The target is the pilus assembly protein CpaE: MLSTDNALALEAAGLQWHPRPGDRFVVRSVDMGGEVFTISEMVVEAHEYETGTILGFNGTTEWALDSLELADALWLPREDQMRELLGGTFRSLARSTDGRYQVLVELPHGPERVFTAEDAADAYAEALLALVSAATSRTV

The starting design is a 75-residue minibinder: RTWRLRVYPSERGNAFLVLASDERGRLLAMDRLDVDLDRRVNRVPLRVEDRDFLFTITPTNRGGRITYDVSVRIQ

Folding the sequences together gives this model.
Amino acid sequence: MLSTDNALALEAAGLQWHPRPGDRFVVRSVDMGGEVFTISEMVVEAHEYETGTILGFNGTTEWALDSLELADALWLPREDQMRELLGGTFRSLARSTDGRYQVLVELPHGPERVFTAEDAADAYAEALLALVSAATSRTV
Amino acid sequence: RTWRLRVYPSERGNAFLVLASDERGRLLAMDRLDVDLDRRVNRVPLRVEDRDFLFTITPTNRGGRITYDVSVRIQ
Repeated sequence: MLSTDNALALEAAGLQWHPRPGDRFVVRSVDMGGEVFTISEMVVEAHEYETGTILGFNGTTEWALDSLELADALWLPREDQMRELLGGTFRSLARSTDGRYQVLVELPHGPERVFTAEDAADAYAEALLALVSAATSRTV
Repeated sequence: RTWRLRVYPSERGNAFLVLASDERGRLLAMDRLDVDLDRRVNRVPLRVEDRDFLFTITPTNRGGRITYDVSVRIQ
């Protein structure tokens, strides 16, 4: 699973989150034990009647964080999301004989680079960080 | 009065984040509701301001994928 340090580094480098169902996040405004949550389309509306009301449903309602400020949640991109963000720069994912994961990319105007981590998500995140950081460095 | 309760499962499937808001989206409560995956039915209370809610959560594991039947009652 993607480390909090790498998620924070991606955010600081300018990676923007547009929350969708299935996205993973941690809450940082209050202590939730570091638990990772997934955005769900499940919304329960409760209406007060004399005896109380139970409304449980799976709807097609919007999948945004209605009442949680976006800044109070930290996105943990999935491996597939990071691979899609890498886009045409992505070359391969490999697992070495020592069990570490290696993400191979070819950033624009550069040689191929390998990013290695214990968790594949962190290897993807390091590669993506290099891509996002290169883009923001070029704005000068 | 109307409450909107968003229920987000944890990655391990053993908890929910619940965001309780009013109809205008103002956050009234946010808490973690623990779920015992080995129990067929979990009854978990949540305090929202001066009211108590009781969540009834039934997890189902199908081939490693966990789905939930969730209902709530105001006490």

The site centres on CpaE residues E35 to E48. The binder's first strand and its flanking loops lie along this stretch, pairing backbone to backbone, while binder Y8 and L17 meet a hydrophobic patch that includes target F25, V27, M32, F37 and I39. All structures and outcomes here are computed, with each verdict set by the score of a predicted interface and none by experiment. Each candidate is built on, and compared with, the best sequence so far, the working design.

The first candidate, E11D+R12K, is predicted to be tolerated, with no real change. In this binder loop, the shorter D11 keeps the salt bridge to target R24 and the backbone hydrogen bond to V36, though it stops packing against M1 and R24. Binder residue 12 only grazes target E35 either way. Both charges are conserved, which probably explains the tie, and the starting design stays.

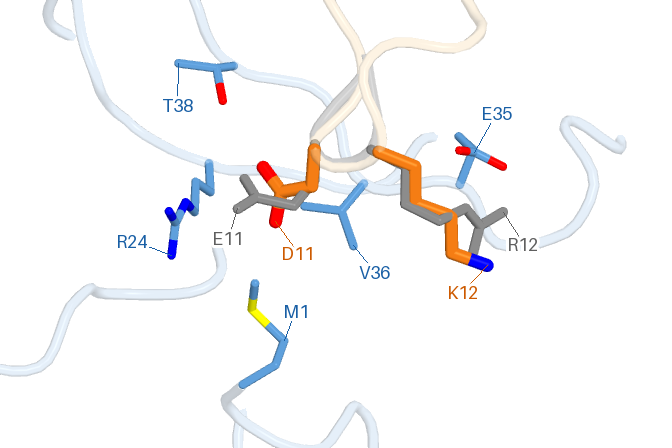
E11D+R12K near target M1, R24, E35 and V36, with old side chains in gray, new ones in orange and target residues in blue. Only one of the repeated predictions is pictured each time, with dashes for its possible hydrogen bonds; some don't hold up in repeat predictions, and the text doesn't count them.

W3L+P9Y is inferior by the score and is set aside. In the starting first strand, W3 lies against target A46 and E48, and the backbone of P9 bonds to target T38. The variant cannot be placed reliably on CpaE, so its contacts are unknown, and neither mutation can be blamed alone.

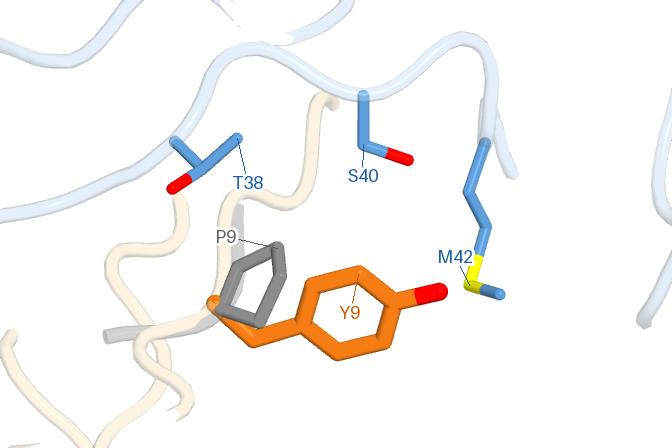
P9Y near target T38, S40 and M42, with the variant superposed on the earlier design's pose.

L27R is predicted to be advantageous. The leucine, in a binder loop, hardly reaches target S67, whereas the arginine forms a salt bridge with target D72. A long cationic side chain seems to make use of an acid that leucine cannot. Packing also shifts elsewhere, with binder L19 picking up target L68 and binder Y8 leaving target L65, among other changes. R27 joins the working design.

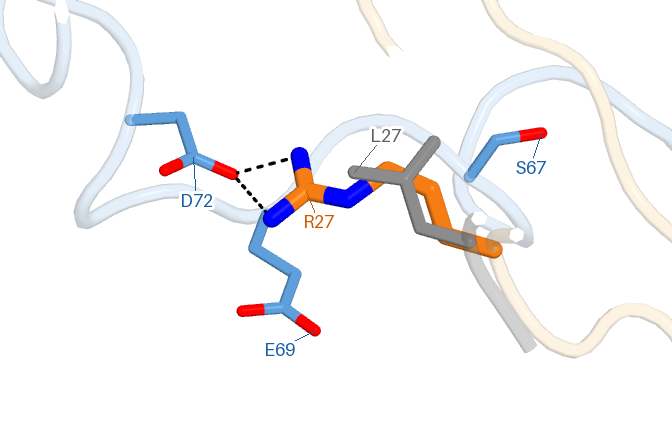
L27R beside target S67, E69 and D72.

By the score, V7R is inferior. The valine, in the first strand, bonds to the backbone of target M42 and packs against that residue. With arginine there is no trustworthy model of the complex, but a large charged group plausibly suits this nonpolar contact poorly. The valine stays.

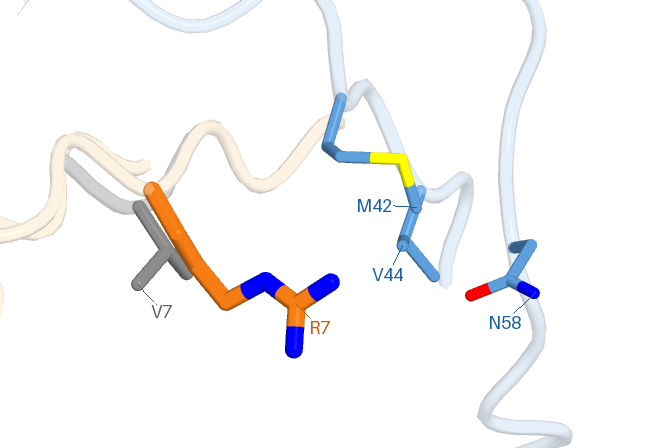
V7R with target M42, V44 and N58.

R51H leaves the score about where it was. Histidine gives up the salt bridge from the binder's fifth strand to target E48 and only brushes that residue. This ion pair apparently contributes little, as is common for charges at a protein surface. The working design keeps R51.

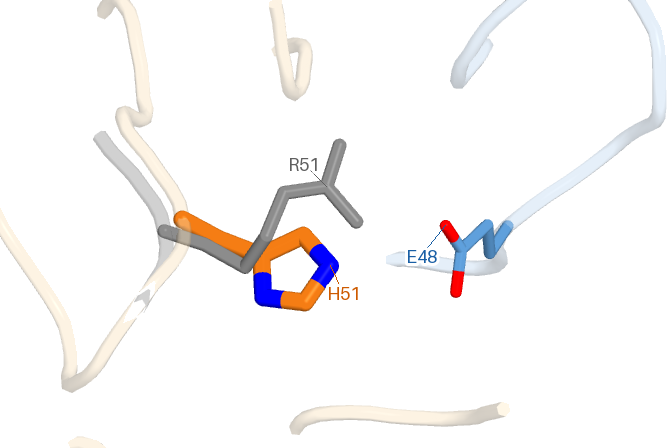
R51H next to target E48.

V7L+Y8F is far superior by the score. L7 holds the same backbone bond and packing with target M42 as the valine did. Its neighbour F8, now without a hydroxyl, stays against target F25, I39 and S40 and exchanges W63 for L68. Leucine may fill its space better, and a wholly nonpolar ring may suit the hydrophobic patch, but the effects cannot be separated. Both mutations are carried forward.

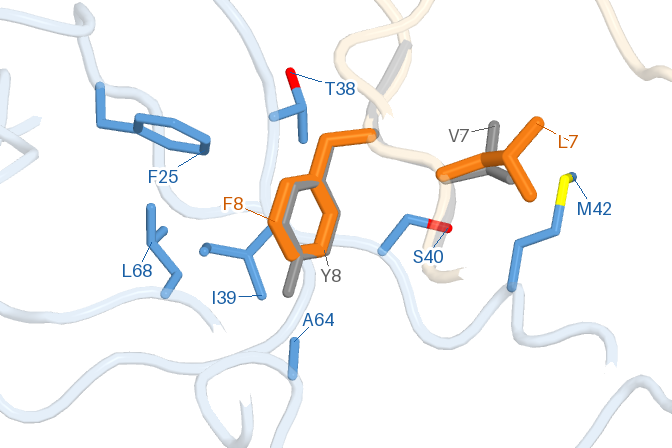
V7L+Y8F among target F25, I39, S40, M42 and L68.

L7I+N14D is predicted to be damaging and is dropped. I7 retains the backbone bond and packing with target M42, although binder V72 loses touch with target I54. In the binder loop, N14 only skims target E35, and aspartate puts a negative charge close to that acid. Repulsion is a reasonable suspect, but isoleucine's different branching could also matter.

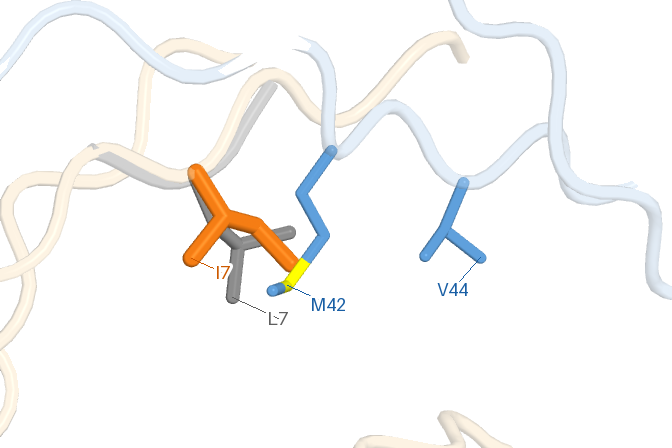
L7I alongside target M42 and V44.

T2I scores as neutral. At the start of the first strand, threonine both hydrogen bonds to target H47 and rests on it, while isoleucine keeps only the packing. There are also small shifts along the binder's sixth strand. The hydrogen bond appears dispensable, but with nothing gained, T2 remains.

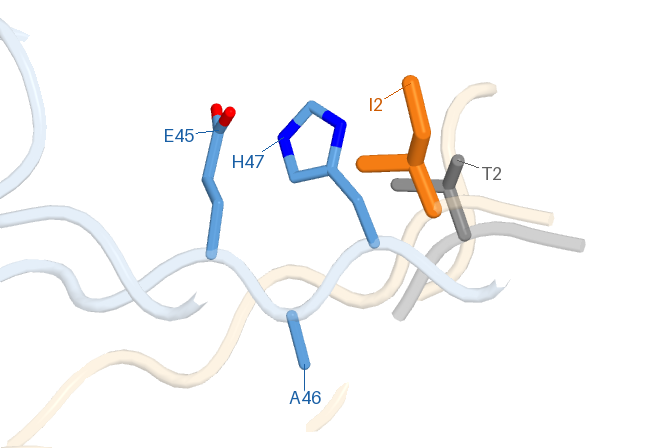
T2I with target E45, A46 and H47.

R73Y is predicted to be tolerated, without benefit, and is not adopted. This sixth-strand arginine makes only glancing contact with target G52 and I54, and tyrosine finds no consistent partner. The side chain probably lies too far out to matter.

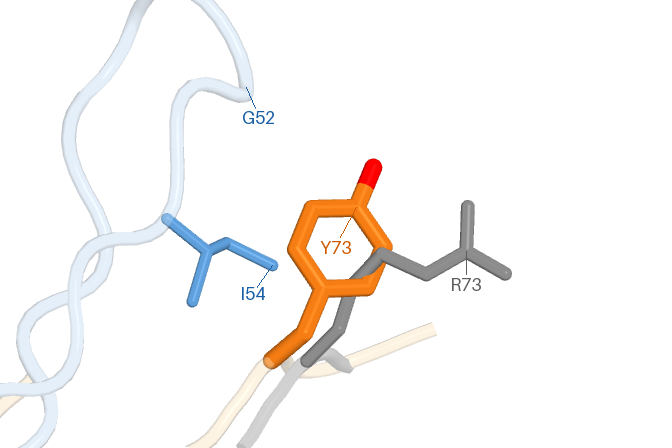
R73Y near target G52 and I54.

P9F is predicted to be severely damaging. The backbone bond to target T38 survives, and the new ring packs against target S40 and M42. However, binder F8 loses its contact with S40, and binder S10 its hydrogen bond to target E35. The bulky ring may crowd its neighbours, or proline's restricted backbone may help shape the end of the strand. Added contacts need not mean a better fit, and P9 is kept.

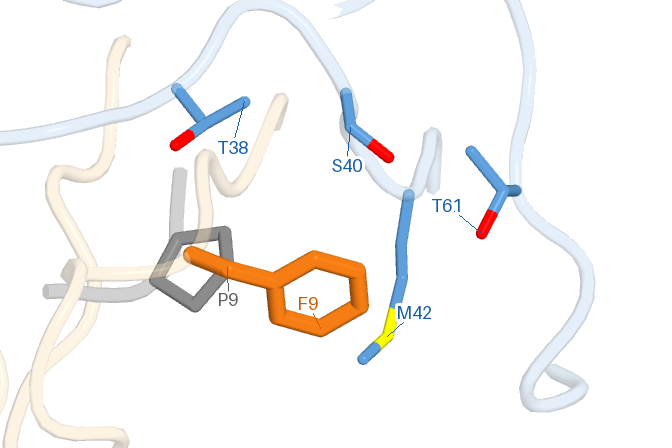
P9F among target T38, S40, M42 and T61.

L17M comes out inferior by the score, so the leucine stays. From the second strand, both side chains touch target F25, V27, M32 and F37, and the contacts alone do not explain the loss. Perhaps the more flexible methionine fills this patch less snugly.

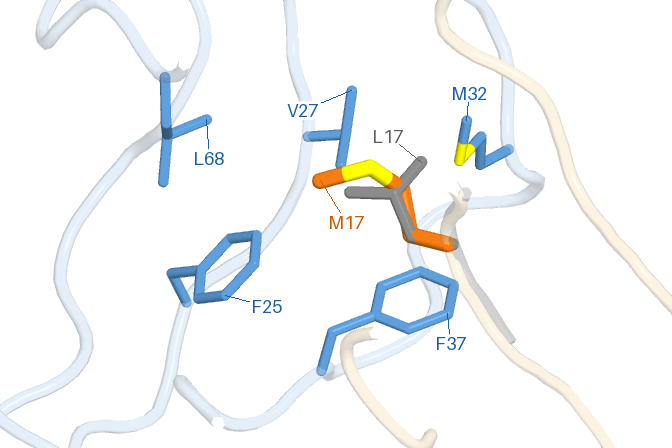
L17M against target F25, V27, M32, F37 and L68.

S21F is superior by the score. The second-strand serine has no stable contact with CpaE, whereas phenylalanine reaches target W63 and S67. The likely benefit is that a large nonpolar ring covers aromatic surface beyond the reach of serine. Among the accompanying shifts, binder M30 regains target V27, and binder I74 trades packing on target A46 for a backbone hydrogen bond to T53. F21 enters the working design.

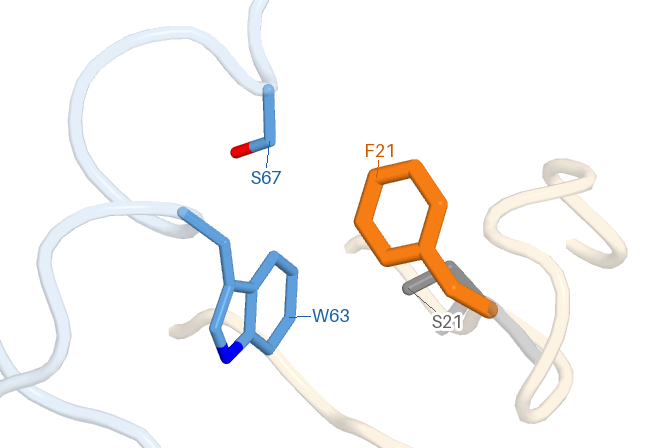
S21F beside target W63 and S67.

For L7N, the score is far inferior. Leucine here packs against both target M42 and V44. Asparagine keeps the backbone bond and packing with M42 but loses V44, and some distant contacts go too, including that of binder M30 with target V27. Since the two side chains are similar in size, the likely problem is a polar amide on a nonpolar surface, which would agree with V7R. L7 is retained.

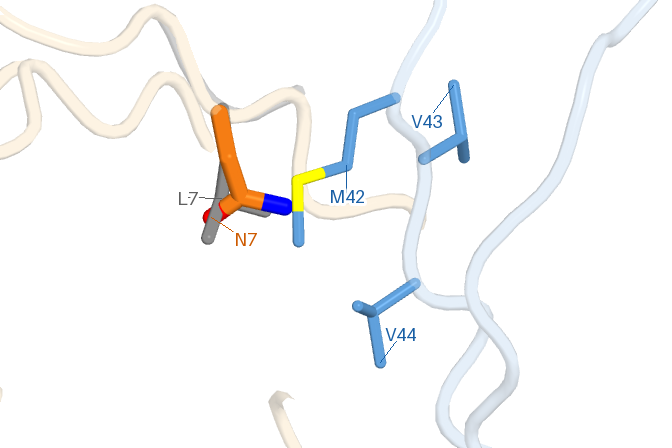
L7N with target M42, V43 and V44.

R73K makes no appreciable difference to the score. A faint contact with target T53 gives way to an equally faint one with T51, and binder I74 loses its hydrogen bond to T53 at no evident cost. The working design is unchanged.

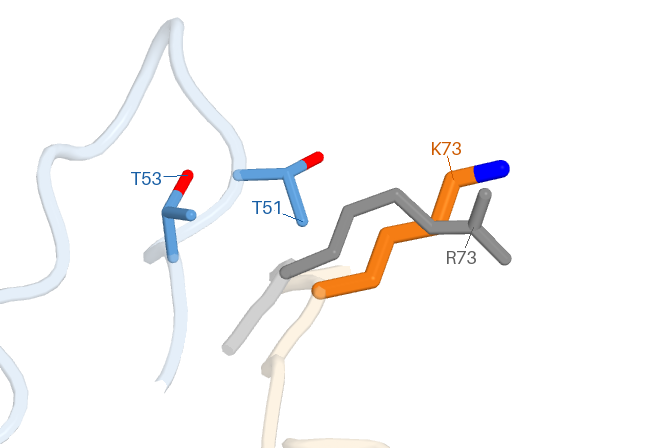
R73K near target T51 and T53.

L7P is predicted to be damaging and is not kept. Proline still packs against target M42 and V44, but the backbone hydrogen bond to M42 disappears, as does the contact of binder F16 with that methionine. Proline has no amide hydrogen to donate, so it probably interrupts the strand pairing even though its ring is nonpolar.

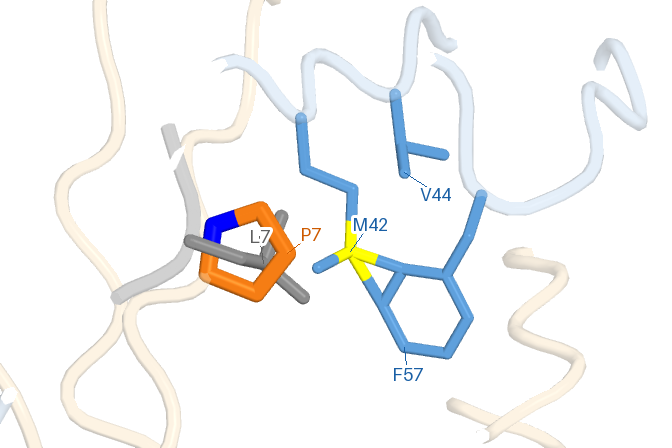
L7P alongside target M42, V44 and F57.

R73Y, now made with F21 in place, is again predicted to be tolerated, with the score about level. The tyrosine just skims target I54 where the arginine skimmed T53, and a few contacts rearrange elsewhere. This fits a peripheral role for binder position 73, and the arginine stays.

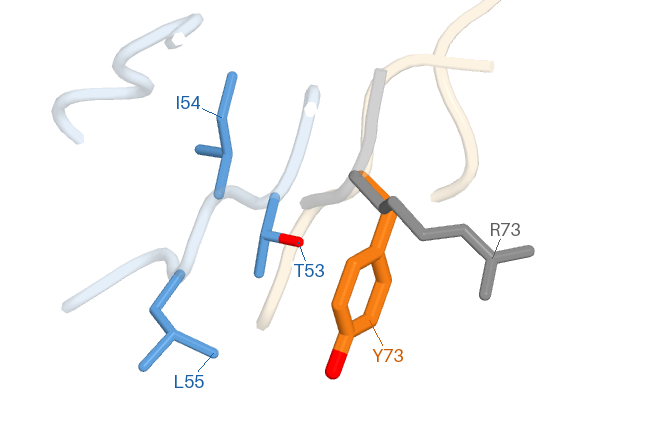
R73Y with target T53, I54 and L55.

The best design overall carries V7L+Y8F+S21F+L27R, has a confidently predicted interface, and is far superior to the start by the score: RTWRLRLFPSERGNAFLVLAFDERGRRLAMDRLDVDLDRRVNRVPLRVEDRDFLFTITPTNRGGRITYDVSVRIQ

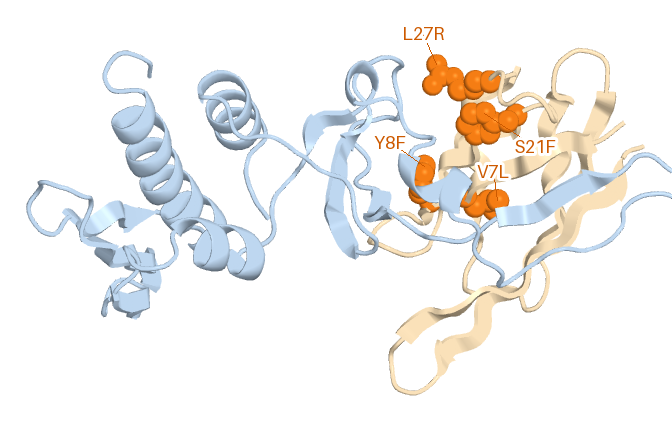
The whole final complex, with CpaE in pale blue, the binder in pale orange and the side chains that differ from the start as orange spheres.

What the predictions favor against CpaE is a binder strand paired with the target backbone at T38, M42, V44 and A46, supported by well-fitted hydrophobic side chains. Binder position 7 does best with a nonpolar residue that covers target M42 and V44 and can still donate a backbone hydrogen bond. Leucine there, together with phenylalanine at 8 against target F25, I39 and L68, is the best combination tried. On the binder's second strand, the models prefer leucine to methionine at 17, and an aromatic ring at 21 to reach target W63. They also favor arginine at binder position 27, opposite target D72.

Binder positions 2, 11, 12, 51 and 73 accept the substitutions tried without gaining from them. The predictions argue against arginine, asparagine or proline at binder position 7 and against a bulky aromatic in place of P9. Less certainly, since neither mutation is tested alone, they caution against shrinking binder W3 or placing an acid at binder position 14, beside target E35.